# Designing an antibody against a RelE/ParE family toxin

The target is a bacterial RelE/ParE family toxin from a type II toxin-antitoxin system.

Target sequence: MSYKIVTSANFKRKAKPLIKKYPSIKSELAVLGKEIAENPTQGTSLGQNCYKIRLAIRSKSTGKSGGARVITYVVTADEQVVLLTIYDKKNKANPESGELDQLLNDL

Starting Fv, with heavy chain (HC) and light chain (LC) each numbered sequentially: VH: QVQLVQSGAEVKKPGASVKVSCKASGYTGKLAKMNWMRQAPGQGLEWMGWISFFNGATKYADKFQGRVTFTLDTSISTAYMELSRLRSDDTAVYYCARPKLVGPAGLVYWGQGTLVTVSS VL: DVVMTQSPLSLPVTLGQPASISCRSSQSLLDRLGNNYLHWYLQKPGQSPQLLIYKASKRASGVPDRFSGSGSGTDFTLKISRVEAEDVGVYYCMQRLRQTVTFGQGTKLEIK

Predicted starting complex, target first:
Amino acid sequence: MSYKIVTSANFKRKAKPLIKKYPSIKSELAVLGKEIAENPTQGTSLGQNCYKIRLAIRSKSTGKSGGARVITYVVTADEQVVLLTIYDKKNKANPESGELDQLLNDL
Amino acid sequence: QVQLVQSGAEVKKPGASVKVSCKASGYTGKLAKMNWMRQAPGQGLEWMGWISFFNGATKYADKFQGRVTFTLDTSISTAYMELSRLRSDDTAVYYCARPKLVGPAGLVYWGQGTLVTVSS
Amino acid sequence: DVVMTQSPLSLPVTLGQPASISCRSSQSLLDRLGNNYLHWYLQKPGQSPQLLIYKASKRASGVPDRFSGSGSGTDFTLKISRVEAEDVGVYYCMQRLRQTVTFGQGTKLEIK
């Protein structure tokens, strides 16, 4: 059974400027959403049922360490995956200390 | 902090319908689902189903399919449960409850209960 | 359709003595991540149910450490190391996995 993908308010806020800067992110998020629906625990575990998933950005021109990170939270009891945040890997390697707790508390 | 406040007790005749409200106050995540339970006098808890504040999706327990309807008014953070074609064995206390999306996975927040009495 | 079966249904206990309640599920309550979605509630006389134990073994906020939960998969146990007068009420196990909820029948704990 496929999981439903839902977005947090924080995810929507963070995604908007990235989509403006890198238009291909919109289609790449759509593909990722389908993948997450079938495999909700993909990516690197961050604990607390959260995962870090790499998202390639075709329109990013750097060619160096391209891509974004999407942080997910898996709600097994409700068969949902919440997209918590998205950020450019170049600007931020990992969530900051305590950031995961803050994102979860906002839900 | 989070409170669920239900509408007051009701007395109904067989064949009527009842609509119970459950208003959420305090911080209430929109991604969690409001669950409805009932408890007949001297009996155990019985799950009736849930409704999602996120998208209005519903799931009804098989026993209540076709007789119960869940609705929302998201502008006032209120869920409703309507049970139709009431019978005397529908006399019960009706509860709303919801999980906390993060942390405890169980039903953390419970309403105070609404007694519905069905008698001729 | 998950069936939850509690035993005993009636549990008279002497104050200060231990108590144990069993709960069996017709299907495994383990999720993909190894968590058991089995929860315990206490309904004190005249009150709404309140969460005691979540995910089989974790105490909810404010719950005394004389309450403990154990078990995995299909078989679960709630223990009270020393029963106090305030522990009187009906205890329910509950599953919430795969978008459904099922309660056990309840165990009425009474002081002898």

All structures and binding outcomes here are predictions from a computer model of the interface, not measurements.

## HC CDR3 and the surrounding loops

Variant 1 combines HC V102K/LC R96K. HC Val102 sits against target Tyr73, Leu104 and Leu107, while LC Arg96 forms a salt bridge with target Asp78. With these swaps, predicted affinity falls far below that of the start. The model cannot place the variant reliably. A charge among hydrophobic side chains is a plausible cause, though the two swaps' effects cannot be separated.

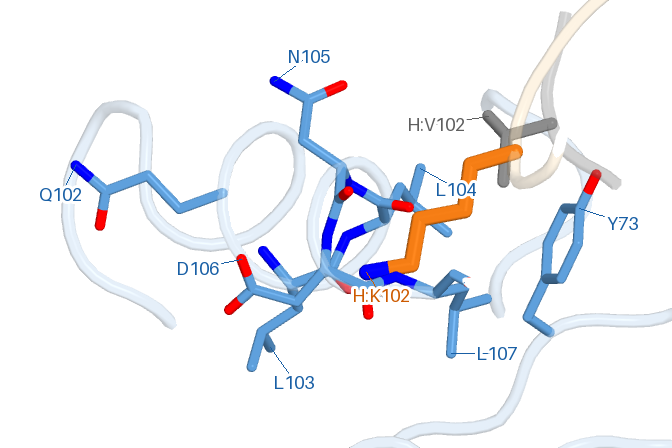
HC V102K overlaid on the earlier pose, with the old side chain gray, the new one orange and target residues, including Tyr73, Leu104 and Leu107, blue. The close-ups each come from a single predicted structure, whose polar contacts are dashed; the text counts only contacts that most of the models share.

Variant 2 carries HC L101F/LC L33I. HC Leu101 touches target Val75 and Leu107, and its backbone hydrogen-bonds to target Tyr73. LC Leu33 rests on target Thr41 and Asn49. The computed outcome is a large loss, with no dependable structure. Both replacements are hydrophobic, which suggests that shape matters at one site or both.

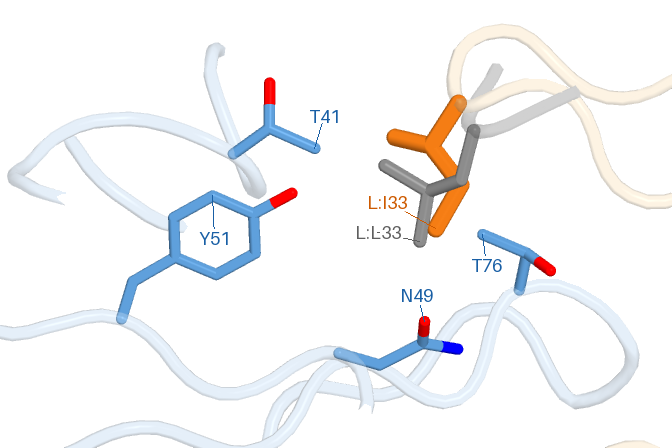
LC L33I beside target Thr41, Asn49, Tyr51 and Thr76.

Variant 3, HC V102L/LC D31Y, changes the same valine along with LC Asp31, which hydrogen-bonds to target Thr76. The model places it far below the start and leaves its position uncertain. Both side chains grow, so either may crowd the interface.

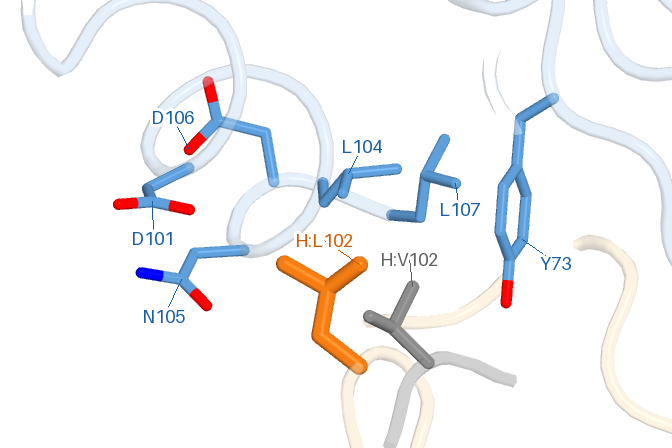
HC V102L overlaid on the earlier pose, near target Tyr73, Leu104 and Leu107.

Variant 4 makes a single swap, LC L33Q, at the leucine beside target Thr41 and Asn49. Its modelled association is strongly disfavored, and no clear binding arrangement emerges. Despite its polar neighbors, this position seems to prefer leucine's nonpolar surface to an amide.

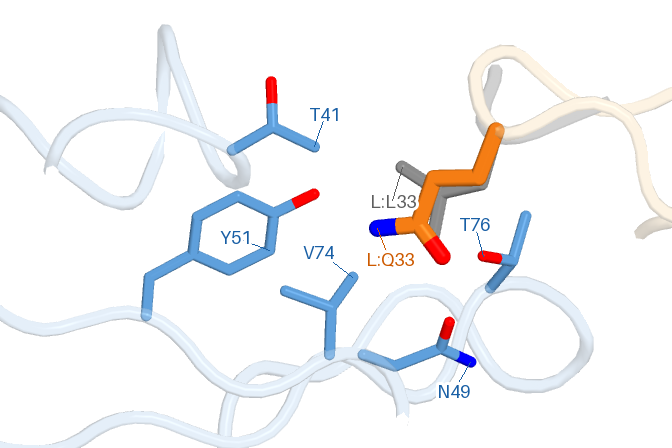
LC L33Q overlaid on the earlier pose, near target Thr41, Asn49 and Val74.

Variant 5 is HC G29W/L101V. HC Gly29 only grazes target Leu107, which HC Leu101 also contacts. The pair is predicted to make a far looser binder, whose contacts cannot be trusted. Tryptophan may not fit, or valine may fall short of target Val75. The start remains the best design so far.

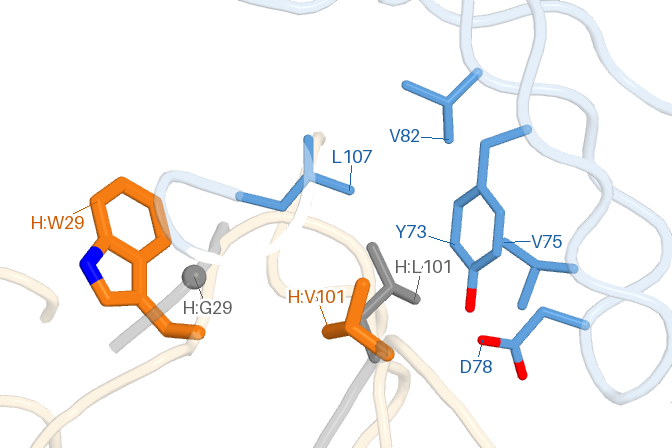
HC G29W/L101V with target Tyr73, Val75, Val82 and Leu107.

## HC CDR2 and the target's first strand

Variant 6, HC F54Y, adds a hydroxyl to a ring that lies on target Val6. Following this swap, predicted binding is enhanced. HC Tyr54 keeps the packing and hydrogen-bonds to both the backbone and side chain of target Thr7, which probably explains the gain. The swap is carried forward.

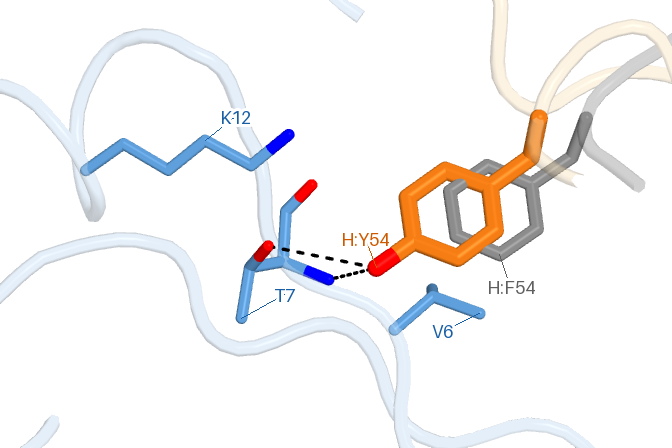
HC F54Y beside target Val6, Thr7 and Lys12.

Variant 7, HC Y54S, replaces that tyrosine on target Val6 and Thr7. With serine here, affinity is expected to drop sharply. HC Ser54 makes no lasting contact, although LC Tyr37 gains one with target Thr76. A hydroxyl apparently needs the ring to carry it within reach of the strand.

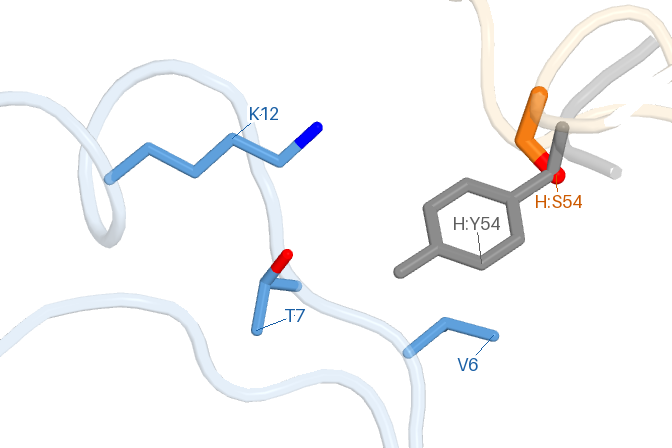
HC Y54S beside target Val6, Thr7 and Lys12.

## The target surface from Tyr73 to Glu79

Variant 8, HC L101D/LC D31L, alters the leucine on target Val75 and the aspartate bonded to target Thr76. Against the best design so far, the predicted result is a heavy loss, with no reliable placement. Burying a charge and removing a hydrogen bond could each contribute.

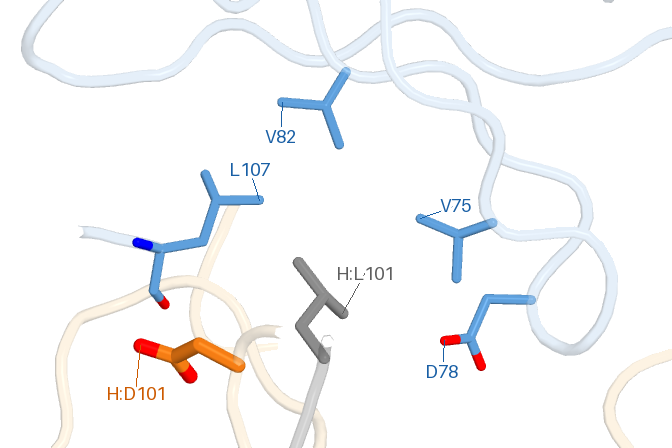
HC L101D overlaid on the earlier pose, near target Val75, Asp78, Val82 and Leu107.

Variant 9, HC L101M, changes only the leucine touching target Val75 and Leu107. The calculation puts it far below the best design so far and yields no convincing complex. Since methionine is also hydrophobic, the site probably depends on leucine's particular branched shape.

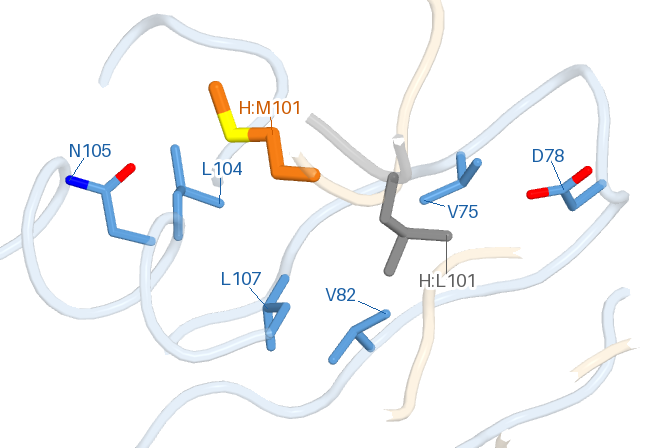
HC L101M among target Val75, Val82, Leu104 and Leu107.

Variant 10, LC Y37L, replaces a tyrosine resting on target Ala77. Its predicted association is favored over that of the best design so far. LC Leu37 keeps the contact, and LC Leu33 now reaches target Val74, perhaps because the smaller side chain lets the loop settle closer. This swap is also kept.

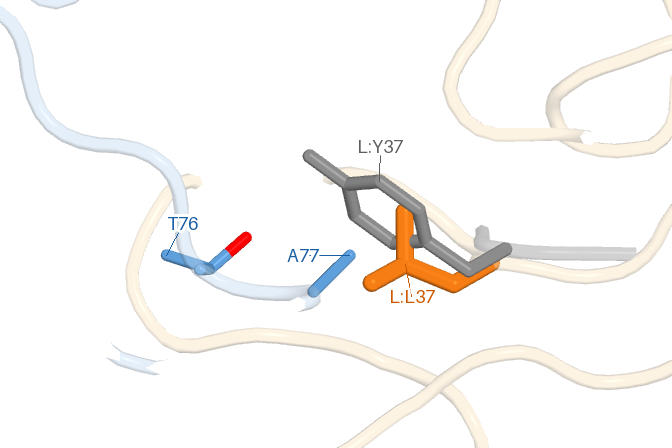
LC Y37L beside target Thr76 and Ala77.

Variant 11, LC R98K, exchanges an arginine lying against target Glu79. The binder is expected to be neither tighter nor looser. Lysine preserves both contact and charge, which likely makes the two interchangeable. The arginine stays.

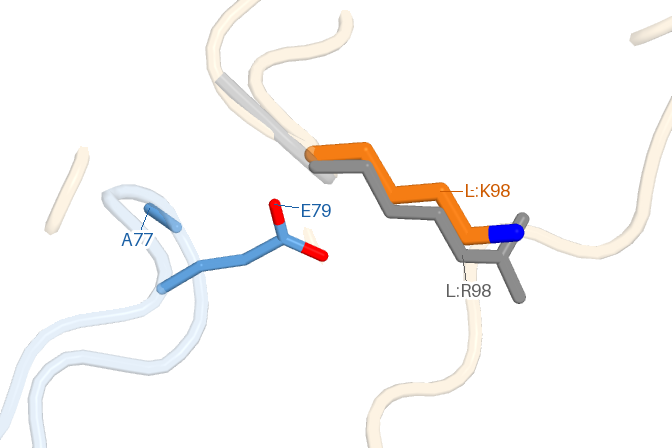
LC R98K beside target Ala77 and Glu79.

Variant 12, HC V102P, returns to the valine among target Tyr73, Leu104 and Leu107. After the swap, computed binding is greatly reduced. Proline loses target Leu104 to HC Leu101 and takes over that residue's backbone bond to target Tyr73. HC Lys30 and HC Leu31 gain contacts with target Leu107, but HC Tyr54 loses both bonds to target Thr7. The rigid ring may shift the fit across the interface.

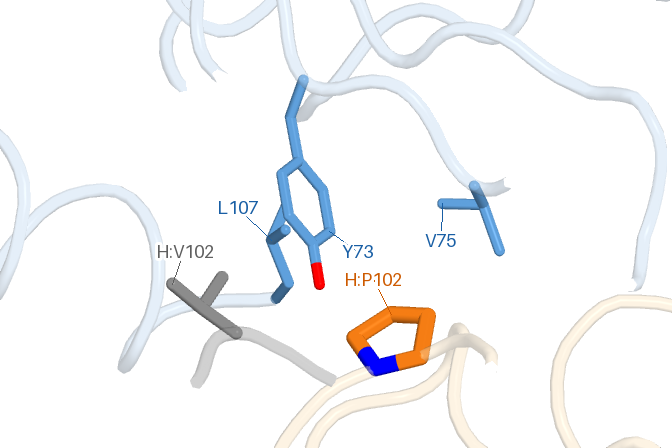
HC V102P, with the old binder overlaid on the new pose, near target Tyr73, Val75 and Leu107.

Variant 13, HC V102I/LC D31T, changes that valine and the aspartate on target Thr76. With this pair, modelled affinity decreases steeply, and the binding geometry is unresolved. One extra carbon may be too much at HC 102, or threonine may fail to replace the aspartate's hydrogen bond.

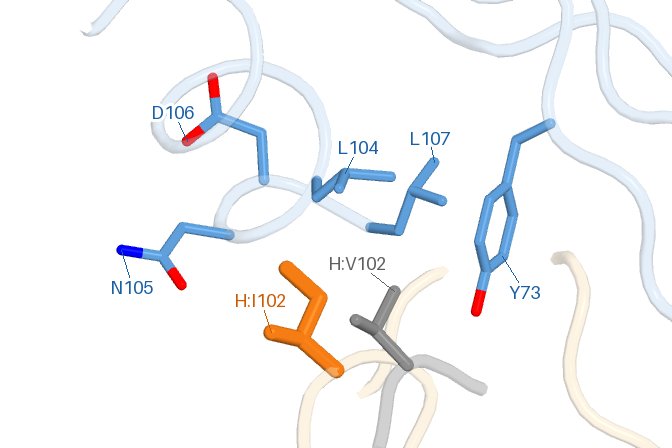
HC V102I overlaid on the earlier pose, near target Tyr73, Leu104 and Leu107.

## Around target Lys4, Val6 and Asp78

Variant 14 is HC N55D/LC Q99N. HC Asn55 has no stable partner. LC Gln99 touches target Asp78, hydrogen-bonds to target Glu79 and shares a backbone bond with target Ala77. The predicted outcome is a gain, and both swaps are carried forward.

HC Asp55 forms a salt bridge with target Lys4. LC Asn99 keeps the backbone bond and trades target Glu79 for a bond to the backbone of target Asp78, while the HC Leu31 backbone gains one to target Gln80. The new charge pair is an attractive explanation, but neither swap is tested alone.

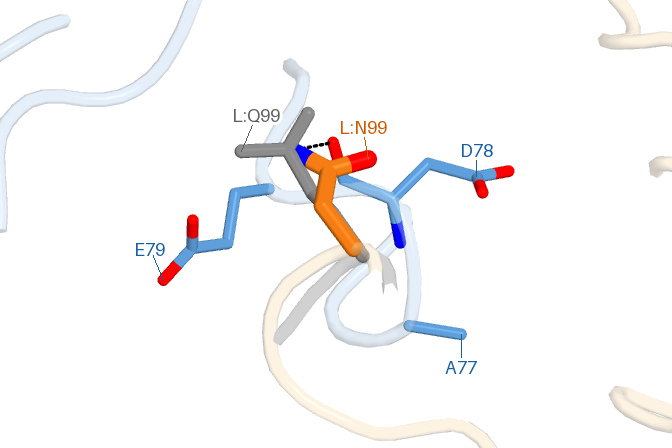
LC Q99N beside target Ala77, Asp78 and Glu79.

Variant 15, HC A57S, changes an alanine that just brushes target Lys4. The model ranks it about level with the best design so far, and it is not kept. Serine's contact is equally marginal, so its hydroxyl probably finds little to do.

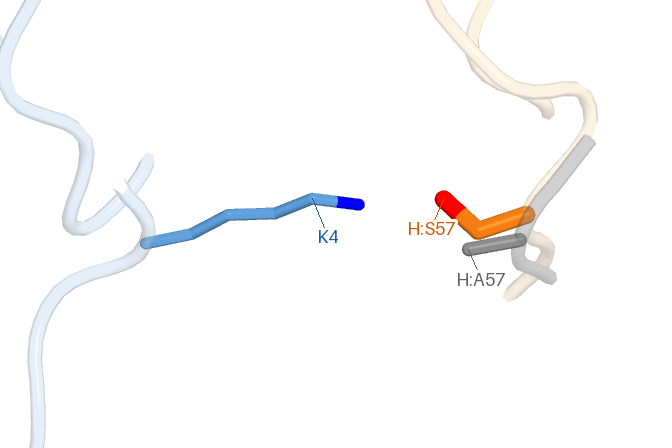
HC A57S near target Lys4.

Variant 16 is HC L31F/LC R32H. HC Leu31 nestles against target Val6 and Val82, and LC Arg32 against target Pro40. Its computed association is disfavored relative to the best design so far. HC Phe31 keeps the old contacts and adds target Thr7, Ser8 and Leu107, while LC His32 moves to target Tyr3. These contacts do not readily explain the loss, a reminder that touching more residues need not mean fitting better.

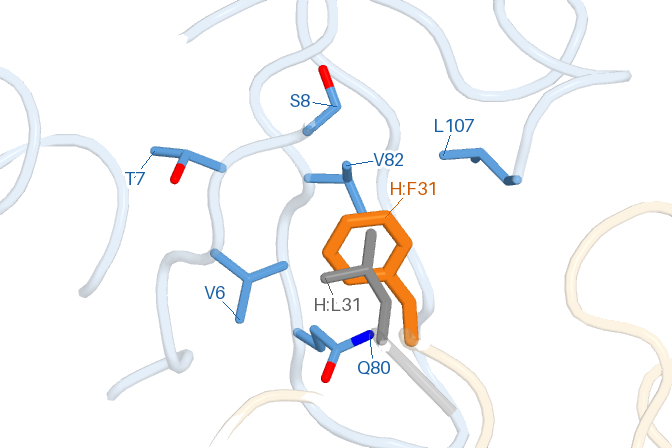
HC L31F among target Val6, Thr7, Ser8, Val82 and Leu107.

Variant 17, HC L31A/Y54D, replaces two side chains that meet target Val6. The expected result is a looser binder. HC Ala31 retains only its backbone bond to target Gln80. HC Asp54 still touches target Val6 and pairs with target Lys4, but gives up target Thr7. LC Asn99 gains a bond to target Glu79. The lost packing and hydrogen bonds presumably outweigh these additions.

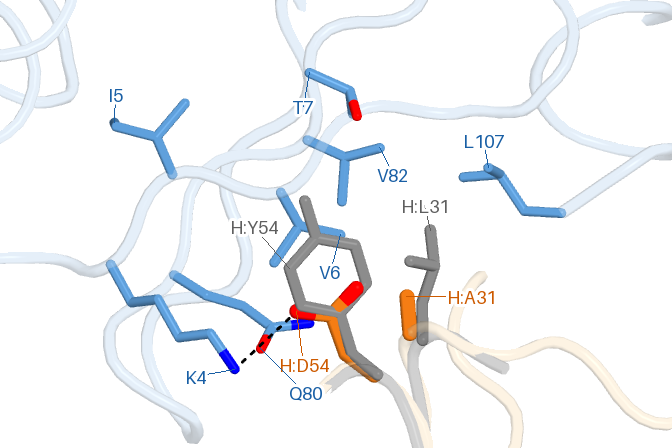
HC L31A/Y54D with target Lys4, Val6, Thr7, Gln80 and Val82.

Variant 18, LC R96N, replaces the arginine salt-bridged to target Asp78. Following the swap, predicted binding is essentially unaltered, and it is not kept. LC Asn96 only skims target Ala77. HC Tyr27 gains a bond to the backbone of target Leu107, while HC Leu31 loses its bond to target Gln80. The salt bridge may contribute little, or the rearrangement may offset its loss.

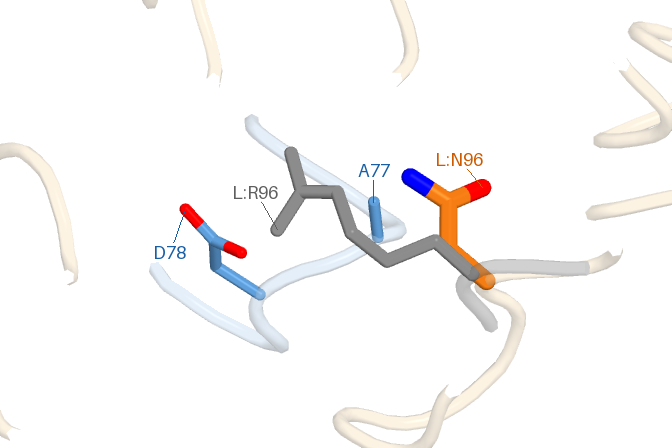
LC R96N near target Ala77 and Asp78.

## The whole interface

The best design overall is variant 14, carrying HC F54Y/N55D and LC Y37L/Q99N. It is predicted to bind far better than the start, with a confidently modelled interface.

Final sequence: VH: QVQLVQSGAEVKKPGASVKVSCKASGYTGKLAKMNWMRQAPGQGLEWMGWISFYDGATKYADKFQGRVTFTLDTSISTAYMELSRLRSDDTAVYYCARPKLVGPAGLVYWGQGTLVTVSS VL: DVVMTQSPLSLPVTLGQPASISCRSSQSLLDRLGNNLLHWYLQKPGQSPQLLIYKASKRASGVPDRFSGSGSGTDFTLKISRVEAEDVGVYYCMQRLRNTVTFGQGTKLEIK

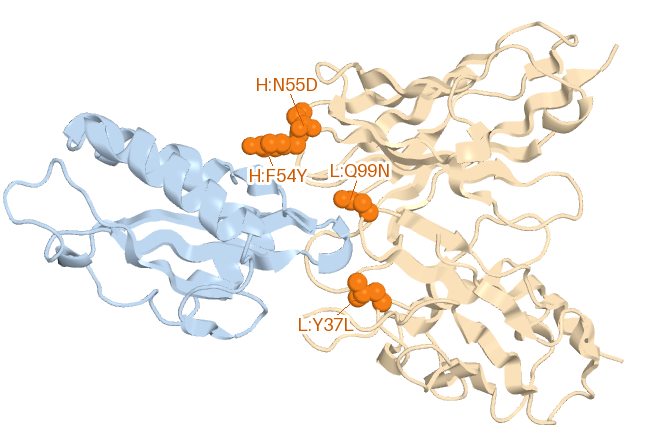
The final complex, with the target pale blue, the binder pale orange and side chains that differ from the start as orange spheres.

The predictions favor a closely fitted hydrophobic center, with leucine at HC 101 and valine at HC 102 against target Tyr73, Val75, Leu104 and Leu107. They also favor leucine at LC 33, near target Val74, and at LC 37, on target Ala77. At HC 54 they prefer tyrosine, which both covers target Val6 and bonds to target Thr7.

Aspartate at HC 55, facing target Lys4, and asparagine at LC 99, beside target Asp78, are favored as a pair. HC Leu31 and LC Asp31 look worth retaining, though they are changed only alongside other residues. HC 57, LC 96 and LC 98 each tolerate the single swap tried.

Above all, the predictions argue against shrinking HC 54 to serine, placing glutamine at LC 33, or adding charge or changing shape at HC 101 and HC 102, where even a chemically conservative swap can be costly.